The starting design was a 117-residue nanobody that sat against the strands and adjoining loops of its target, a minor capsid protein, using all three CDRs.

Target sequence: MKWLIDSVIKHLTSNLSPSIMFAPIKVDLLDIGTNNTPKKSIAIRMTPSALGEQYLKGEIINKQFQVLVKSDNQLEVNNTAEAIARELNNVHKRSFNTIDGSYTLSLLNVYVEPNFVEKTAANEYVYTAIFKAELYEDE

Starting nanobody: EVQLVESGGGLVQPGRSLTLSCAASGFTFSIAWMGWYRQAPGKQRELVAAIFGGLTDYADSVKGRFTISRDNAKNSIYLQMNSLRPEDTALYYCAAWPLLPTPSAYWGQGTQVTVSS

Here is the predicted structure of the unmutated complex.
Amino acid sequence: MKWLIDSVIKHLTSNLSPSIMFAPIKVDLLDIGTNNTPKKSIAIRMTPSALGEQYLKGEIINKQFQVLVKSDNQLEVNNTAEAIARELNNVHKRSFNTIDGSYTLSLLNVYVEPNFVEKTAANEYVYTAIFKAELYEDE
Amino acid sequence: EVQLVESGGGLVQPGRSLTLSCAASGFTFSIAWMGWYRQAPGKQRELVAAIFGGLTDYADSVKGRFTISRDNAKNSIYLQMNSLRPEDTALYYCAAWPLLPTPSAYWGQGTQVTVSS
């Protein structure tokens, strides 16, 4: 599902300003500060989940992914988490395609609204949201 | 270094219960997805249960019988397995997705669960 994640990253970086997207989105990596030196980081990852239903003429794939947002400025983190959630809610199949065109996004929704996770030892605030994507395999 | 240490496996009769434990270290536990996978001989490893904060997910074959739980104070997850069946026989692995550079997922060595008369 690397193509789904890459498509989501491209969509976010294309539609949200650099001031909102205050750090590059990293796949499967959240850079956490050390020795009281905070870091800004935005991470995206697939969540462990069951596969979706399959139909005879096509495959419906249900996938979940998580976004985590971290900075030492809690207002900044909350604003970015909310903007990402707004941008990735009620997204229908004509909004973007996968990078390779193998799947069509049917619907993308917020599954878990932005919420506080923890304050790190380096005084960083972590917020998260979880999204559900319904995909059709082309043909 | 990331360490995942499973315990609690064993031989048990059908219909009985067993609790698996996994102690974790070497990463920020609170931001990690944690889970249990199992692998029976000759089969692919399959997800049994996963947990992040208060969110849980289960394989259909274990829903209603198995419960995953998490204790952040002890950096541990648990799998309560009730109404065990012979088809639950497998090597059970603790897994973590801690958002570290590589690998994206970490695995324990596994604990054997055998359900037979």
């Amino acid at each position: 599902m690397k193509w789904l994640i890459d498509s989501v990253i491209k969509h976010l970086t294309s539609n949200l300003s650099p001031s909102i997207m205050f750090a590059p989105i990293k796949v499967d990596l959240l850079d956490i500060g050390t020795n009281n030196t905070p870091k800004k980081s935005i991470a995206i990852r697939m969540t462990p989940s069951a596969l979706g239903e399959q139909y005879l003429k096509g495959e419906i794939i249900n996938k979940q992914f998580q976004v985590l947002v971290k900075s030492d400025n809690q207002l900044e983190v909350n604003n970015t988490a909310e903007a990402i959630a707004r941008e990735l809610n009620n997204v229908h199949k004509r909004s973007f395609n996968t990078i390779d065109g193998s799947y069509t996004l049917s619907l993308l929704n917020v599954y878990v609204e932005p919420n506080f996770v923890e304050k790190t030892a380096a005084n960083e605030y972590v917020y998260t949201a979880i999204f559900k994507a319904e995909l059709y395999e082309d043909e | 270094e990331v360490q995942l240490v499973e315990s609690g496996g064993g031989l048990v009769q059908p219909g009985r219960s067993l609790t698996l434990s996994c102690a974790a270290s070497g990463f920020t536990f609170s931001i990690a997805w944690m889970g249990w996978y199992r692998q029976a001989p000759g089969k692919q490893r399959e997800l049994v249960a996963a947990i992040f904060g208060g969110l849980t997910d289960y394989a259909d074959s274990v829903k209603g019988r198995f419960t995953i739980s998490r204790d952040n104070a002890k950096n541990s997850i648990y799998l309560q397995m009730n109404s065990l069946r012979p088809e639950d026989t497998a090597l059970y692995y603790c897994a973590a997705w801690p958002l570290l550079p590589t690998p994206s997922a970490y695995w324990g060595q596994g604990t054997q669960v055998t359900v037979s008369s």

Residues are numbered sequentially along each chain, not by an antibody scheme. In CDR1, W33 packed on target R45, T47 and P48 and hydrogen-bonded to Q66. In CDR2, F52 rested on target Q66 and V117. In CDR3, L99 lay against target D28, L29, L30, R45 and L68, pairing its backbone with that of L30. All structures and binding effects described here were computed, not measured. Each round edited the parent, meaning the best design up to that point.

Round 1 applied W33->Y and L99->V to two of those residues, both neighbors of target R45. The pair was predicted to be very harmful, and no reliable pose emerged. Smaller side chains may have underfilled the surface around target R45, though neither edit was tested alone.

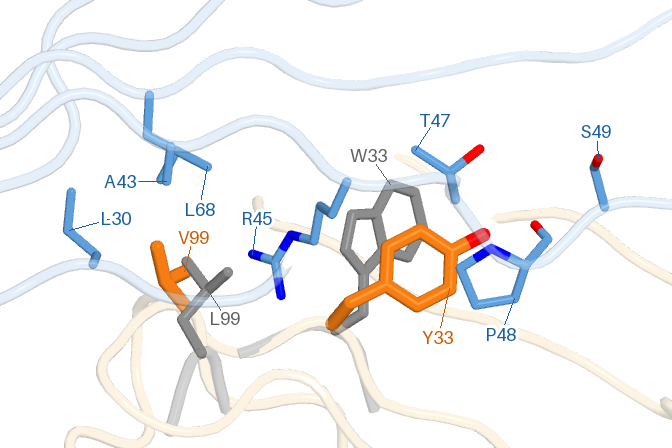
W33->Y and L99->V on the parent's pose, with old side chains gray, new ones orange, and target residues including R45, P48 and L68 blue. Only one of the repeated predictions is pictured each time, with dashes for its possible hydrogen bonds; the text goes by what most predictions agree on, which may be fewer bonds.

Round 2 combined A32->W, where alanine had only grazed target R45, with L99->I at the leucine contacting target L30 and L68. Predicted affinity was much lower, and the binder could not be placed with confidence. Crowding by tryptophan and a poor fit of the β-branched isoleucine were both plausible causes.

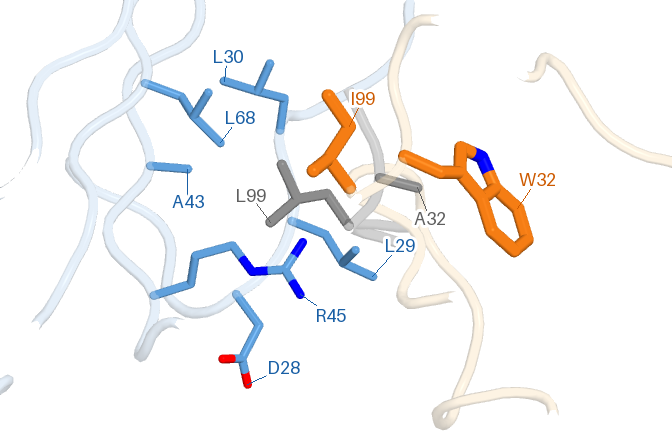
A32->W and L99->I near target L30, R45 and L68.

In round 3, L100->V changed a residue that brushed target D28 and L29, and S104->V one that packed on D28. The variant was inferior by the score. V100 reached target I32 and binder P103 settled on target D28, but V104 made no lasting contact, suggesting an unprofitable exchange.

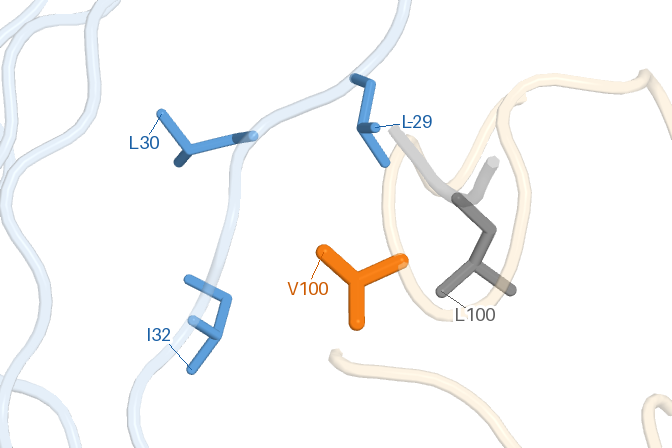
L100->V beside target L29, L30 and I32.

Round 4 introduced I31->L and P103->K. I31 had packed on target I32 and made a backbone hydrogen bond to R45, while P103 had no stable partner. The edits were predicted to improve binding and were carried forward. L31 kept the hydrogen bond and now packed on target V126. Since K103 made no lasting contact, leucine's fit against this nonpolar strand residue was the likelier, though unproven, explanation.

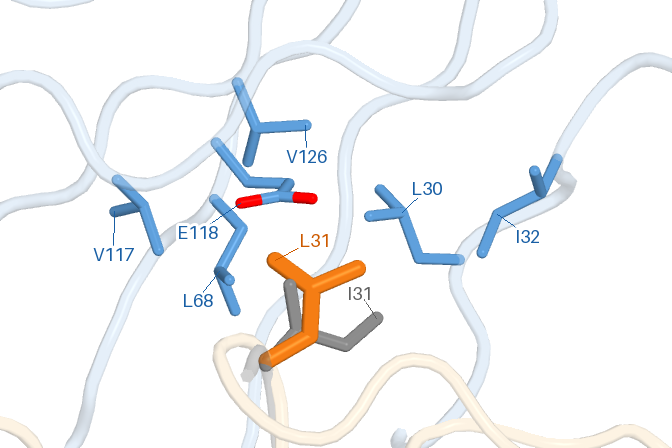
I31->L among target I32, V117, E118 and V126.

Round 5 paired S30->R with P101->G. The serine had hydrogen-bonded to target E118, and the proline had rested on target L29. Predicted affinity was higher, and this variant became the parent. R30 formed a salt bridge with target E118, and G101 made a backbone-to-backbone hydrogen bond with target L30. Elsewhere, binder L31, F52 and D57 gained contacts with target E118, T128 and S49, respectively, while binder L31, W33 and W97 lost theirs with target R45. Charge pairing may have helped, as may glycine's flexibility and backbone NH, which proline lacks.

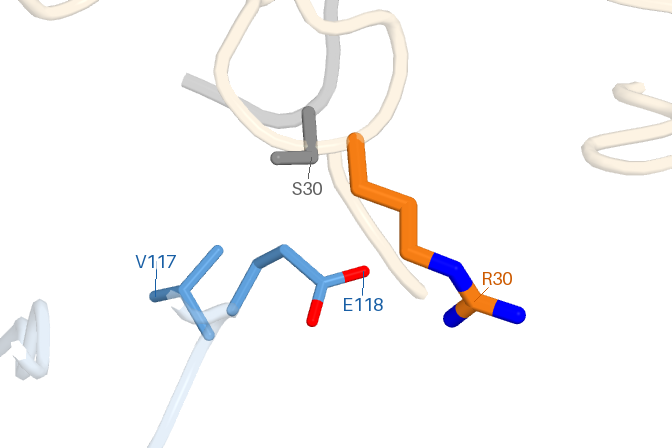
S30->R beside target V117 and E118.

Round 6 tested L31->H and W33->T. L31 had packed on target V117, E118, T120 and V126, and W33 had engaged target T47, P48 and Q66. The combination was predicted to be strongly deleterious and gave no dependable pose. The more polar replacements probably sacrificed nonpolar packing.

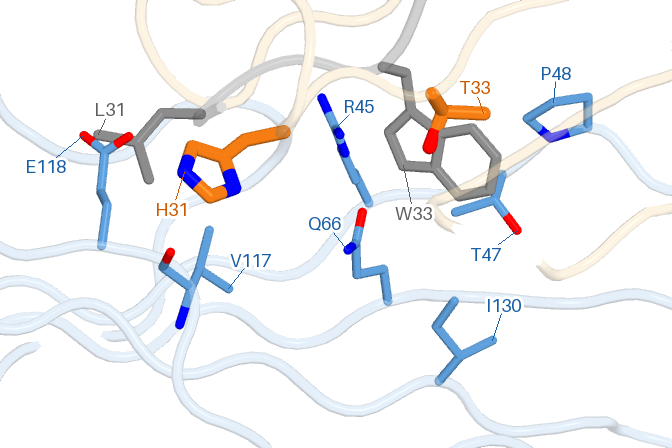
L31->H and W33->T with target P48, Q66, V117 and E118.

Round 7 made G54->S, W97->D and K103->P. G54 had no regular partner, W97 packed on target P48, and K103 skimmed target L29. By the score, the result was far inferior. D97 formed a salt bridge with target R45, while S54 and P103 stayed unengaged. Binder L99 and L100 gained packing, but binder F52, D57 and P98 lost contacts with target T128, S49 and R45, respectively. These losses, along with the tryptophan's packing, may have outweighed the new charge pair.

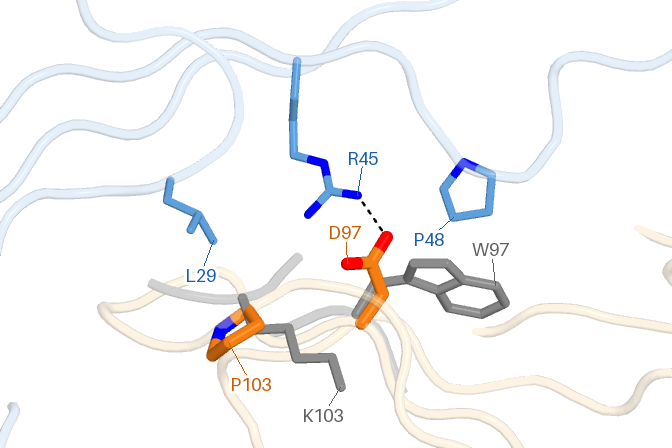
W97->D and K103->P near target L29, R45 and P48.

In round 8, R30->F, F52->Y and W97->Y replaced the partners of target E118, of V117 and T128, and of P48, respectively. They were predicted to impair binding severely. No trustworthy pose was found, so loss of the salt bridge or burial of a tyrosine hydroxyl remained conjecture.

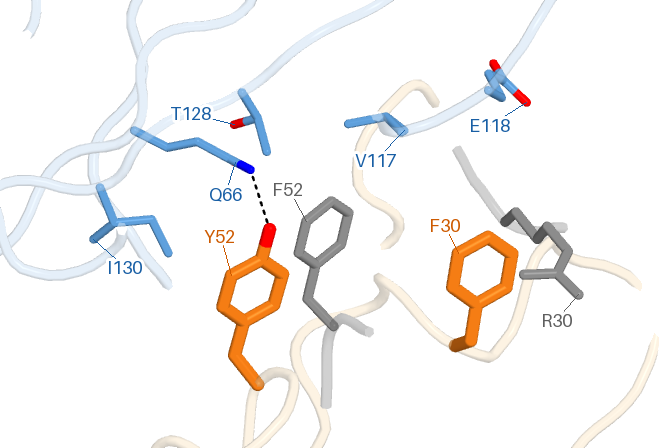
R30->F and F52->Y with target V117, E118 and T128.

Round 9 combined R30->K, at the salt bridge to target E118, with L100->W, where leucine packed on target L30 and I32. Predicted affinity was far lower. K30 preserved the bridge, but W100 only grazed target L29. Binder G101 lost its bond to target L30 and binder L31 its packing on target E118, despite new contacts at target R45. The bulky indole may have displaced CDR3.

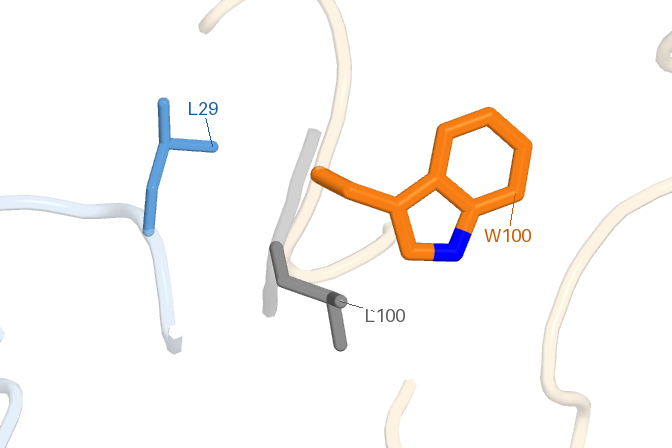
L100->W beside target L29, with the parent overlaid on the variant's pose.

Round 10 comprised L31->I at the target patch around V117 and V126, W97->D over target P48, and T102->P at a faint contact with target L29. The set was predicted to be very harmful and left the pose uncertain. Altered branching, lost aromatic packing or a stiffened loop could each have contributed.

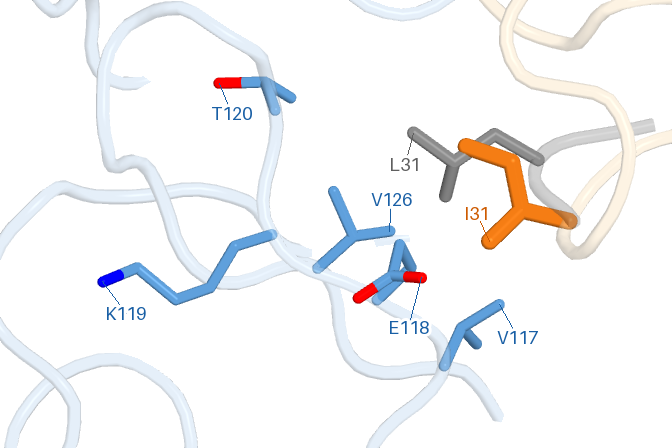
L31->I on the parent's pose, near target V117, E118 and V126.

Round 11 brought L31->Y at the same patch, L55->F at a contact with target Y111, and G101->M at the backbone bond to target L30. The variant was markedly inferior by the score, with no convincing placement. All three side chains grew, so crowding was a possible cause.

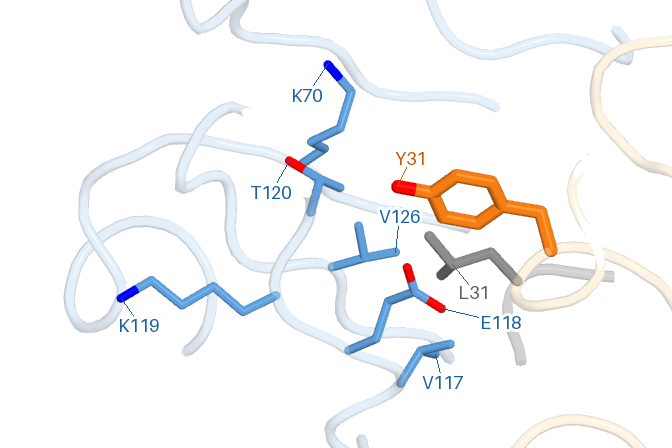
L31->Y among target V117, T120 and V126.

Round 12 made G53->Q, W97->E and P98->L. G53 had lacked a steady contact, W97 packed on target P48, and the P98 backbone hydrogen-bonded to target R45. These edits were predicted to be beneficial and passed into the parent. Q53 hydrogen-bonded to target N115, E97 formed a salt bridge with target R45, and L98 brushed target L29, while binder D57 lost its bond to target S49. Glutamate's extra reach may have allowed the bridge with less disturbance than aspartate in round 7, but the accompanying edits differed too.

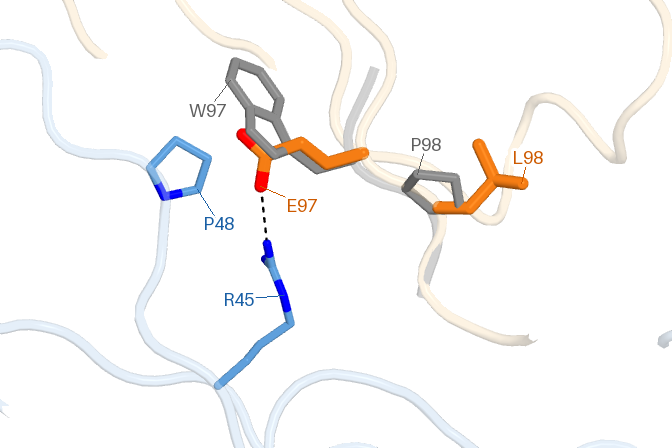
W97->E and P98->L near target R45 and P48.

Round 13 tested F52->L and L99->D. F52 had covered target V117 and T128, while L99 packed on target L68 and paired with the L30 backbone. A large impairment of binding was predicted, and no pose was credible. Placing a carboxylate against nonpolar side chains was probably costly, and losing the aromatic ring may have added to that.

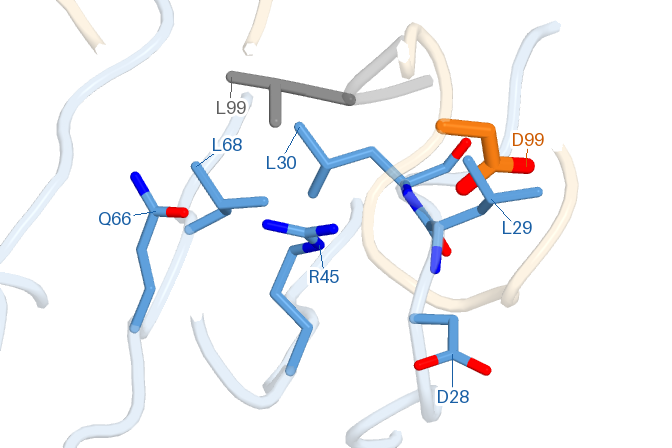
L99->D on the parent's pose, near target L30, R45 and L68.

In round 14, L31->W changed the residue packed on target V117, E118 and V126, and Q53->V the one bonded to target N115. The pair was predicted to be highly deleterious, with the pose unresolved. Tryptophan may have been too large, and valine's side chain cannot hydrogen-bond.

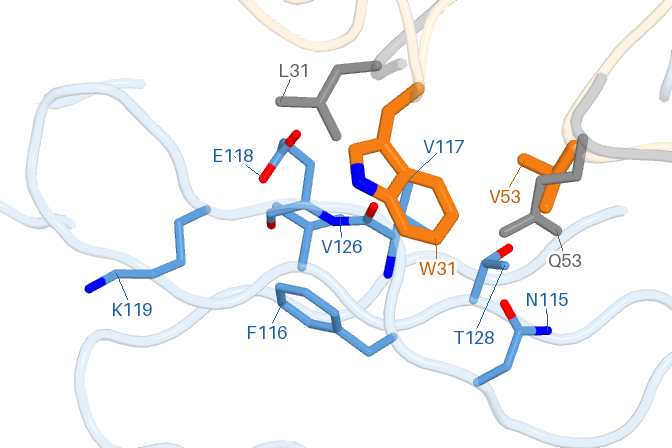
L31->W and Q53->V on the parent's pose, with target N115, V117 and V126.

Round 15 combined L98->W and T102->L, both at light contacts with target L29, with L100->V, where leucine lay on target L30 and I32. Predicted affinity was much lower, and the binder found no reliable position. As in round 3, valine may have been a poor substitute at position 100, although it was never tested alone.

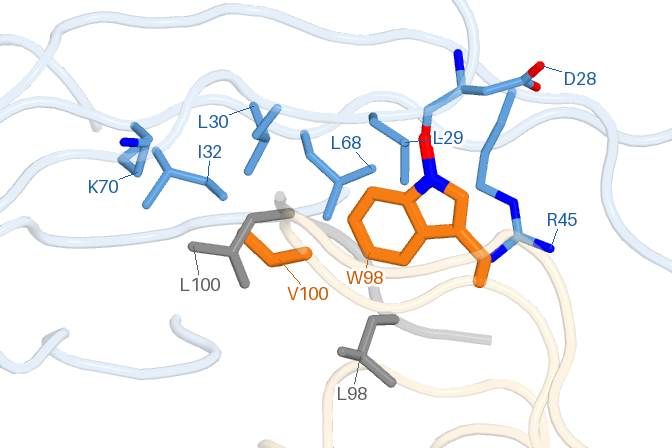
L98->W and L100->V near target L29, L30 and I32.

Round 16 applied L31->V at the contact with target V117, E118 and V126, and L55->W at that with target Y111. The variant was far inferior by the score. V31 retained only target E118, and W55 moved to target V112. Binder Q53 gained a bond to the target F116 backbone, but binder F52 lost target T128. Valine was probably too short to span its patch, though the tryptophan may also have shifted CDR2.

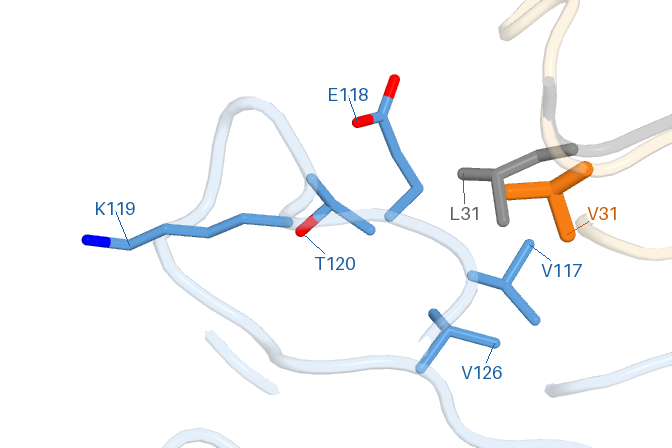
L31->V beside target V117, E118 and V126.

The best design was that of round 12, which carried S30->R, I31->L, G53->Q, W97->E, P98->L, P101->G and P103->K. Its predicted affinity was far higher than that of the start, and its interface was modelled with confidence.

Final nanobody: EVQLVESGGGLVQPGRSLTLSCAASGFTFRLAWMGWYRQAPGKQRELVAAIFQGLTDYADSVKGRFTISRDNAKNSIYLQMNSLRPEDTALYYCAAELLLGTKSAYWGQGTQVTVSS

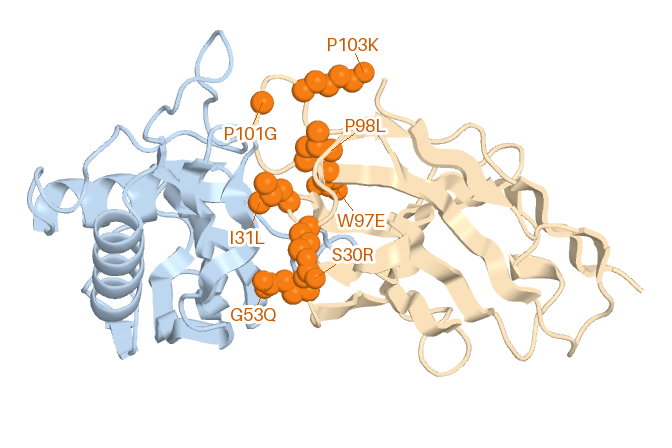
The final complex, with the target pale blue, the binder pale orange and side chains that differ from the start as orange spheres.

Against this target, the predictions favored closely fitted nonpolar contacts: binder L31 on target V117 and V126, W33 on target T47 and P48, F52 on target V117 and T128, L99 on target L68, and L100 on target L30 and I32. Around these they favored complementary polar groups, with arginine at binder position 30 for target E118, glutamate at 97 for target R45 and glutamine at 53 for target N115. Binder L99 and G101 also held the target L30 backbone. Because edits always came in groups, the features to avoid were inferred from the disfavored variants: aromatic or β-branched residues at binder position 31, smaller residues at 33, and replacement of F52, L55, L99 or L100, even by similar side chains.